The target was CelA, the cellobiose-specific phosphotransferase enzyme IIB component from Eubacteriales: MIKIALFCAGGMSTSILVKKIREAADQKKIEVDVEAYPESTLNKRLEEGIDVALLGPQVRFKLSQLKAMCETKGVPIDVINVADYGRMNGEKVLDAALKLVEDNKTKKLEP

The starting binder was a 112-residue nanobody, numbered sequentially along its chain: EVQLVESGGGLVQAGGSLRLSCVASGITISHSALAWYRQPPGNERDWVATIIEDFLLYADSVKGRFTVSRDNAKNTLYLQMNSLEPEDTATYYCWDYTRKIWGQGTLVTVSS

A model of the two together, with the target as the first chain:
């Protein structure tokens, strides 16, 4: 089961996107644990264990800081594509998350 | 009864402007996740812009030319379209992500 953490400004848009990601995962028959959190709780989520972090475009200015924290735990992070967020495109957001996880596995295999 | 009704479409010359309206009834648009989409003739609906909790997101093709706003007192979402181009010709729809409802659309034709 892949644990996907979304870090957004919160609110209604976050709930809609989480639901859309879960629906896309069900259609692909992939087990995921998708939840949204305030970005201020990133450290806590990293300690609890997550496979990937996705940052909402509303808080993209924080990417450098949060990426440094994620790197200490070997967790990939990136900003959600603005068009995918604007469309509430759960499938493309899920695909991006899975790609980050897969790419991170390749990095960990490098000596 | 929940409805979204678009208006303000019409024929305009390239370089011109139009302001589209989407009037909501049976729902309150403040705090809603709302969007404008457009469907060019013979093509699929394409995303134009989204307003979410006062954040504004625009497709690259319209950024800098189109502006989304809303008037909560009138329960209305607006799309101000400037510097219109023939490729902006489409039926424009408003969309509510929460309630999964479309408006009926308003046709915009931009002549060269």
């Amino acid at each position: 089961m892949i644990k996907i953490a979304l870090f957004c400004a919160g609110g209604m848009s976050t709930s809609i996107l989480v639901k859309k990601i879960r629906e896309a995962a069900d259609q692909k028959k992939i087990e995921v644990d998708v939840e949204a959190y305030p970005e201020s709780t990133l450290n806590k989520r990293l300690e609890e264990g997550i496979d990937v972090a996705l940052l909402g475009p509303q808080v993209r200015f924080k990417l450098s800081q949060l990426k440094a924290m994620c790197e200490t735990k070997g967790v990939p992070i990136d900003v959600i594509n603005v068009a995918d967020y604007g469309r509430m495109n759960g499938e493309k957001v899920l695909d991006a998350a899975l790609k980050l996880v897969e790419d991170n596995k390749t990095k960990k295999l490098e000596p | 009864e929940v409805q979204l009704v678009e208006s303000g479409g019409g024929l305009v010359q390239a370089g011109g402007s139009l302001r589209l309206s989407c009037v909501a009834s049976g729902i309150t648009i403040s705090h809603s996740a709302l969007a404008w989409y457009r469907q060019p003739p013979g093509n699929e609906r394409d995303w134009v812009a989204t307003i979410i909790e006062d954040f504004l997101l625009y497709a690259d093709s319209v950024k800098g030319r189109f502006t989304v706003s809303r008037d909560n007192a009138k329960n209305t979402l607006y799309l101000q379209m400037n510097s219109l181009e023939p490729e902006d010709t489409a039926t424009y729809y408003c969309w509510d992500y929460t309630r999964k409802i479309w408006g009926q659309g308003t046709l915009v034709t931009v002549s060269s």

The site on CelA combined a stretch running from G10 to K20, a loop carrying P57 and Q58, and a mostly helical patch from V82 to M88. All structures and binding outcomes here came from computation rather than measurement. Every substitution was made in the nanobody, on top of the running best, which at first was the starting design.

Predicted affinity following H31->D and I52->L turned out essentially unchanged. In CDR1, aspartate only grazed target M12, as histidine had. In CDR2, leucine kept isoleucine's packing against target S13 and Y85 but lost M88, while binder Y97 slipped off target I16.

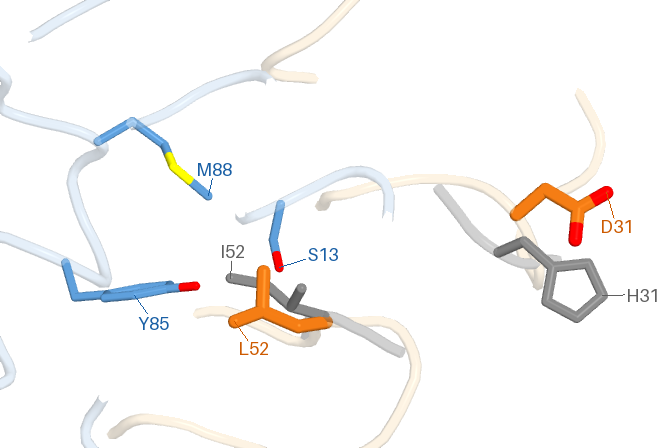
I52->L and H31->D near target S13, Y85 and M88, with old side chains gray, new ones orange and target residues blue. In every panel, a dashed line is a polar contact in that particular model; the description keeps to bonds found in a majority of the models.

The variant with T50->S and Y97->H was about equal to the running best in modelled binding. Serine in CDR2 and histidine in CDR3 both preserved their predecessors' hydrogen bonds to the backbone of target G86. The smaller ring at 97 still lay against target R87 and M88, though it no longer reached I16.

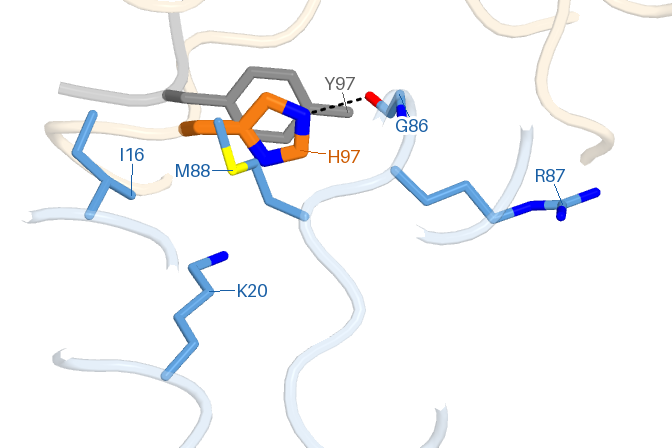
Y97->H with target I16, K20, G86, R87 and M88.

T50->V came out far weaker than the running best in the prediction. No reliable pose emerged. Valine is nearly threonine's shape but has a methyl in place of the hydroxyl. Since serine had been tolerated, the likely loss was that hydroxyl's hydrogen bond to the target G86 backbone.

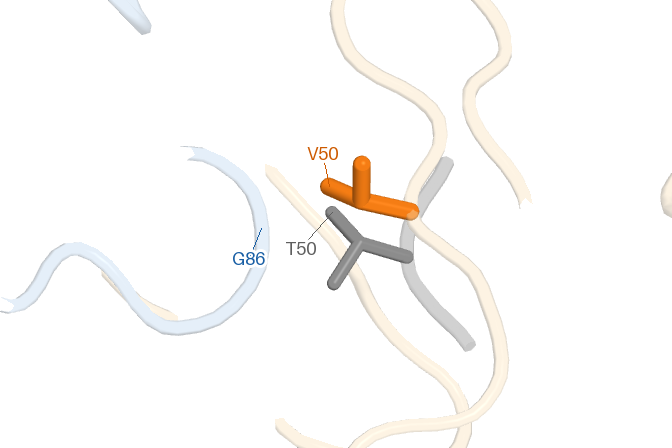
T50->V beside target G86.

The I52->W variant was predicted to bind much less strongly than the running best. The model could not place it with confidence. Isoleucine had nestled among target S13, Y85 and M88, a space probably too tight for tryptophan's double ring.

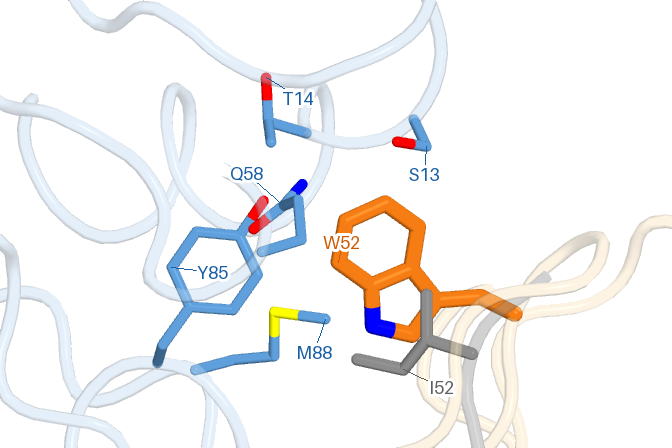
I52->W among target S13, T14, Q58, Y85 and M88.

Against the running best, H31->E with E53->L likely lost on binding. Binder H31 had brushed target M12, and E53 in CDR2 had skimmed G10 through S13. Neither replacement held a steady contact, and binder Y97 lost target I16. Leucine's side chain cannot hydrogen-bond to such a stretch, but contacts this faint did not settle the cause.

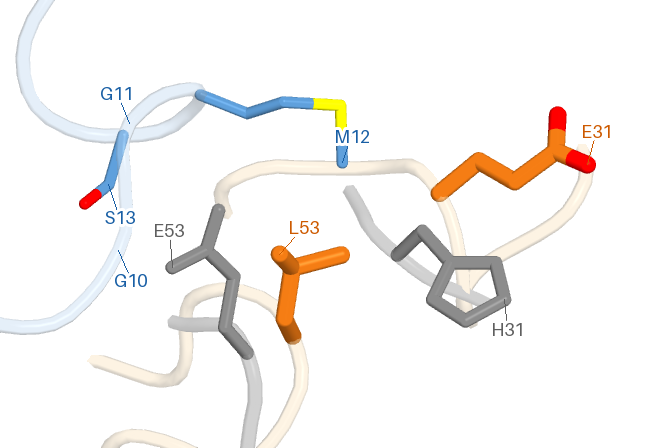
E53->L and H31->E near target G10, G11, M12 and S13.

With I52->Q and T98->F, computed binding deteriorated. Glutamine hydrogen-bonded to the backbone of target S13 but gave up Y85 and M88. Phenylalanine in CDR3 rested on target M12 as threonine had, and binder Y97 again lost I16. Trading hydrophobic packing for a polar bond at 52 may have been costly, although the substitutions were not tested separately.

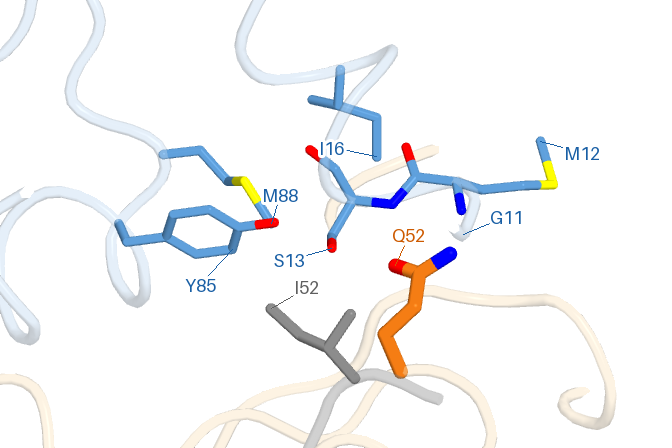
I52->Q with target M12, S13, I16, Y85 and M88.

Predicted affinity after S32->D and F55->H stayed about level. Position 32 in CDR1 lost its light touch on target M12. In CDR2, histidine lay against target Q58 as phenylalanine had and added a hydrogen bond to it, with no net benefit for the pair.

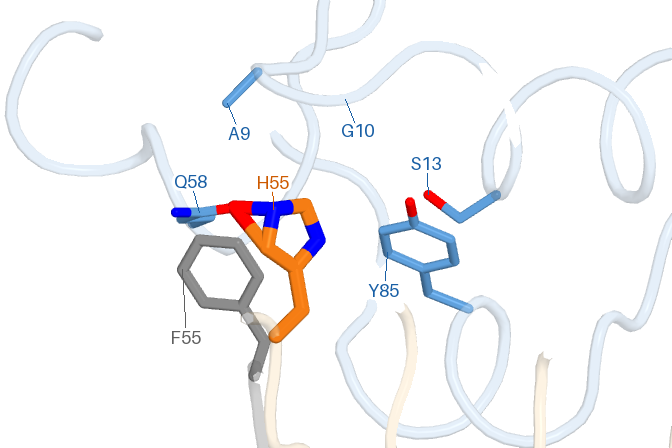
F55->H near target G10, S13, Q58 and Y85.

The variant combining L57->V and Y97->R was modelled as a far weaker binder than the running best. It had no dependable pose. Binder L57 in CDR2 had covered target V82 and Y85, which the shorter valine might not reach, and arginine brought positive charge to a position beside target R87. Either could have been responsible.

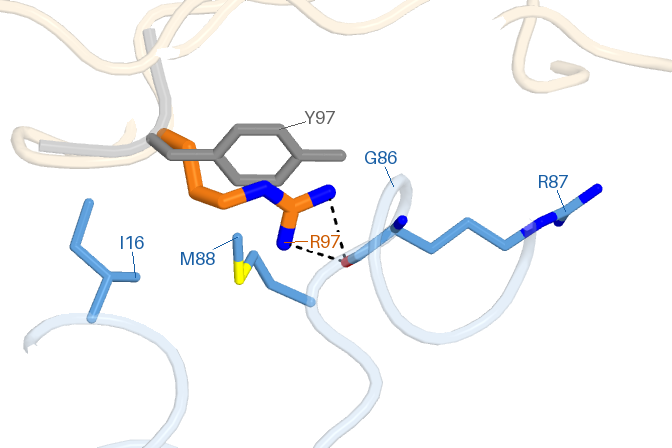
Y97->R with target I16, G86, R87 and M88.

I52->L with K100->E was stronger than the running best in the prediction. Leucine again touched target S13 and Y85 without M88. In CDR3, lysine had sat near the like charge of target K19, whereas glutamate formed a salt bridge with K20. Because L52 had already appeared in a tie, the charge reversal was the likelier source of the gain. Both substitutions were carried forward.

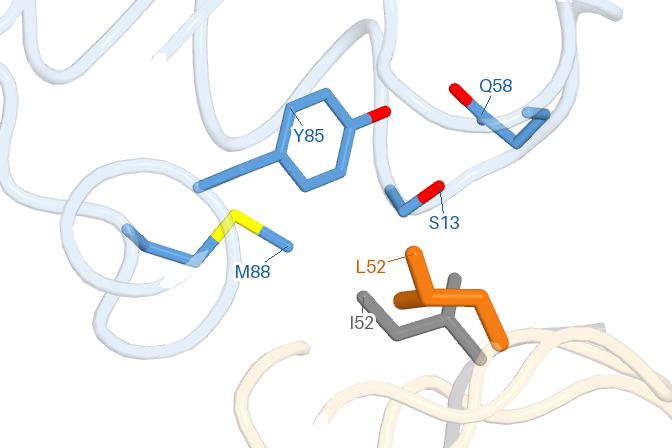
I52->L with target S13, Q58, Y85 and M88.

It seemed from the model that F55->L with L57->W bound far less strongly than the new running best. No convincing complex formed. Binder F55 had leaned on target P57 and Q58, and binder L57 on target P57, V82 and Y85. Shrinking one side chain while greatly enlarging the other may have spoiled their shared fit.

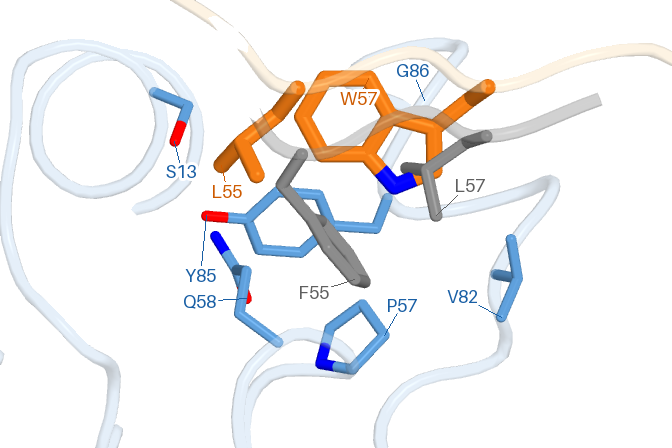
L57->W and F55->L near target P57, Q58, V82 and Y85.

Against the running best, L52->V with Y97->H likely tied on binding. Valine kept target S13 and exchanged Y85 for M12, so a smaller aliphatic residue could apparently find neighbors of its own. Histidine once more held target G86, R87 and M88 while letting go of I16.

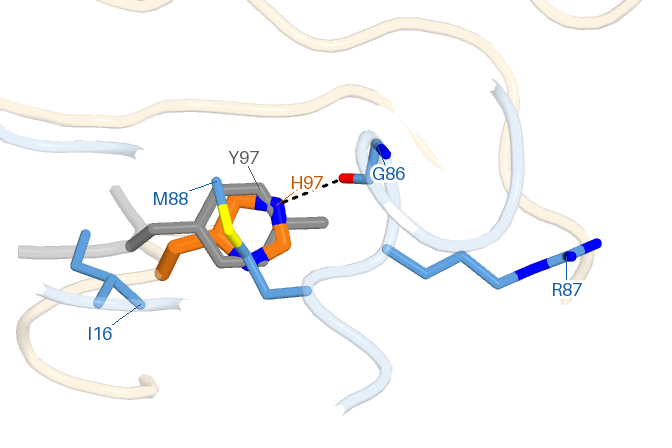
Y97->H with target I16, G86, R87 and M88.

For Y97->K with T98->S, expected binding deteriorated sharply. The pose became uncertain, where tyrosine had spanned target I16, R87 and M88 and threonine had touched M12. Like arginine earlier, lysine put a positive charge at 97. Repulsion from target R87 would fit both results, though each came with another substitution.

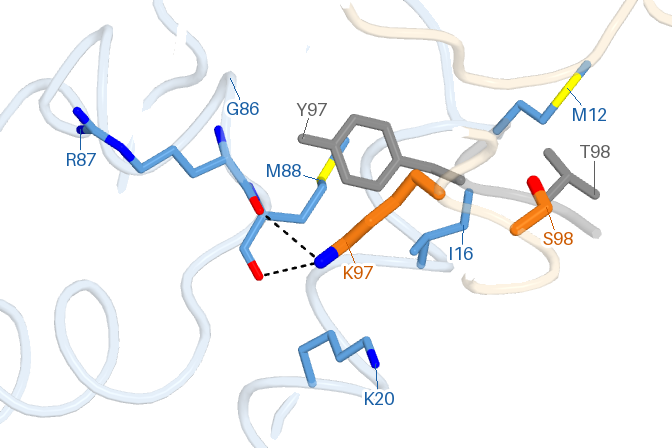
Y97->K and T98->S near target M12, I16, R87 and M88.

Computed affinity following L57->F and R99->N turned out much the same. Phenylalanine took over leucine's contacts with target P57, V82 and Y85, suggesting room for a single ring. Position 99 in CDR3 had no lasting contact before or after. Binder W47, in the framework, lost a hydrogen bond to the target G86 backbone.

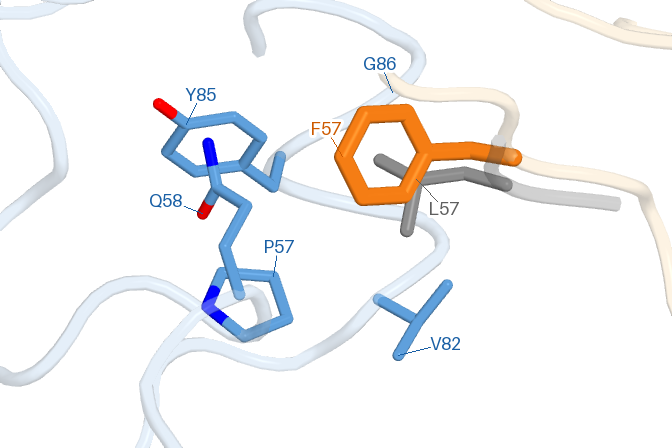
L57->F with target P57, Q58, V82, Y85 and G86.

The F55->L and Y97->V variant roughly matched the running best in predicted binding. Leucine left target P57, kept Q58 and picked up S13 and Y85, while valine retained only M88. Binder W47 lost its G86 hydrogen bond and L52 moved from target Y85 to M12, but binder D54 hydrogen-bonded to target S13 and T98 reached I16, perhaps compensating. Tolerance of L55 here cast suspicion on W57 in the earlier pairing.

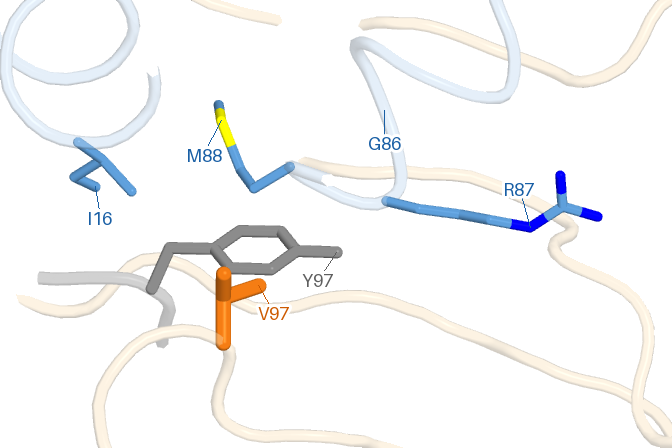
Y97->V with target I16, G86, R87 and M88.

Y97->F with T98->Q came out stronger than the running best in the model. Phenylalanine kept the packing on target I16, R87 and M88 but, lacking a hydroxyl, dropped the hydrogen bond to G86, which therefore looked dispensable. Glutamine shifted position 98 from target M12 to I16. Better coverage of that hydrophobic residue may have helped, though neither substitution could be credited alone. Both joined the running best.

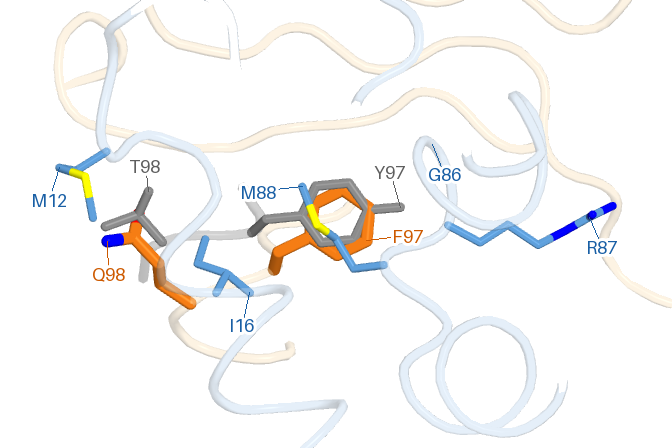
Y97->F and T98->Q with target M12, I16, G86, R87 and M88.

The S32->N variant appeared, by prediction, to bind about as strongly as the running best. Asparagine settled against target M12, where serine had made no steady contact. Elsewhere, binder F55 gained target P57, and binder L52 lost a contact with M88 seen in the running best's model.

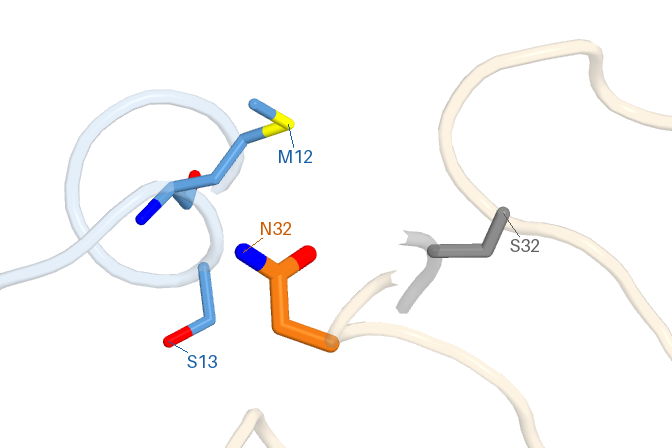
S32->N near target M12 and S13, with the old binder laid onto the new pose.

Against the running best, H31->D with Y58->R was a likely tie on binding. Aspartate came just within reach of target M12, and arginine in CDR2 merely brushed V82, as tyrosine had. Binder E53 gained a hydrogen bond to the target M12 backbone, F55 gained P57 and L52 lost M88, with no net effect.

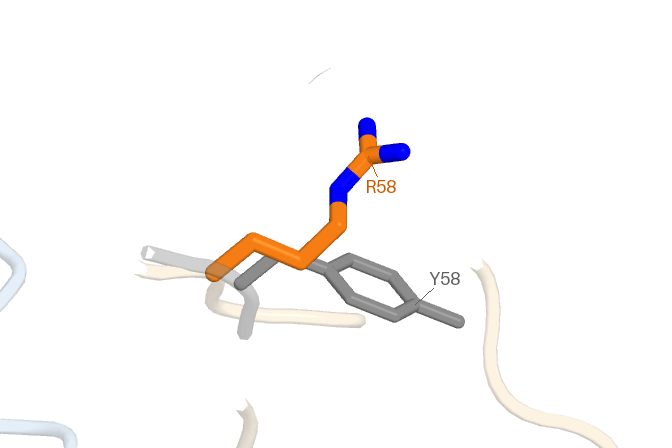
Y58->R, with no target residue close enough to be drawn.

With H31->D and S32->N together, modelled binding remained much as before. Both positions went from no steady contact to a glancing one with target M12, consistent with CDR1 lying at the rim of the interface.

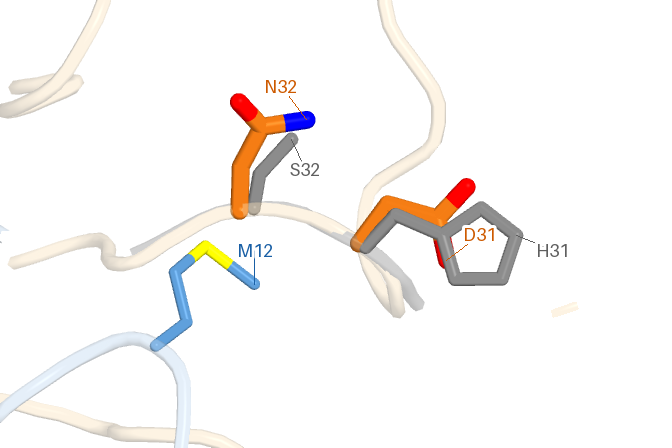
H31->D and S32->N beside target M12.

Predicted affinity following L56->P turned out higher, and the substitution was kept. Neither residue at this CDR2 position contacted the target steadily. However, binder E53 now lay against target G11 and hydrogen-bonded to the backbones of M12 and S13, while binder L52 lost M88 and Q98 lost I16. Proline restricts backbone motion, so it may have held CDR2 in a shape that presented E53 well.

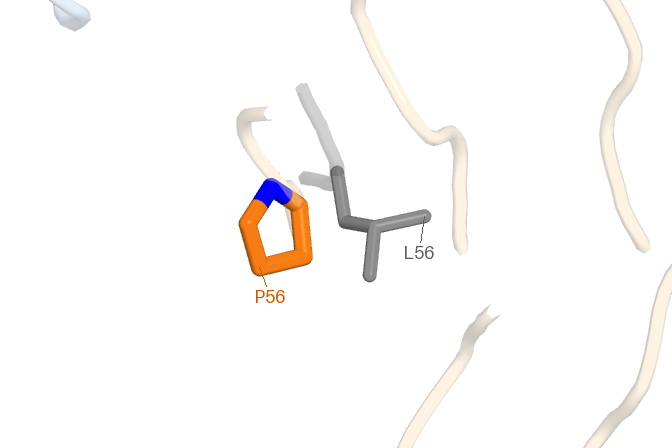
L56->P, with no target residue close enough to be drawn.

The overall best design carried I52->L, L56->P, Y97->F, T98->Q and K100->E. It was predicted to bind far better than the start, with a confidently modelled interface. Its sequence was: EVQLVESGGGLVQAGGSLRLSCVASGITISHSALAWYRQPPGNERDWVATILEDFPLYADSVKGRFTVSRDNAKNTLYLQMNSLEPEDTATYYCWDFQREIWGQGTLVTVSS

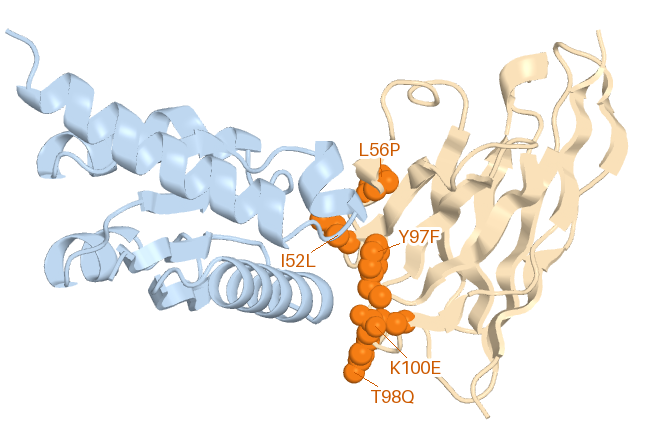
The final complex, with the target pale blue, the binder pale orange and side chains that differ from the start as orange spheres.

The predictions favored a binder that gripped target G86, with W47 packing across A83, G86 and R87 and a small hydroxyl-bearing residue at 50 bonding to the G86 backbone. Around target S13, P57, Q58, V82 and Y85, they favored an aliphatic residue at 52, leucine or phenylalanine at 57, and phenylalanine at 55, where histidine and leucine were also tolerated. Proline at 56 was preferred, apparently helping E53 engage target G11 through S13.

In CDR3, the favored arrangement was an uncharged residue at 97, with phenylalanine covering target I16, R87 and M88, alongside Q98 on target M12 and an acidic residue at 100 facing the target's lysines. CDR1 substitutions offered no evident gain. The predictions argued against removing the hydroxyl at 50 or putting tryptophan at 52. Less certainly, since these came in pairs, they also disfavored glutamine at 52, leucine at 53, tryptophan at 57 and positive charge at 97.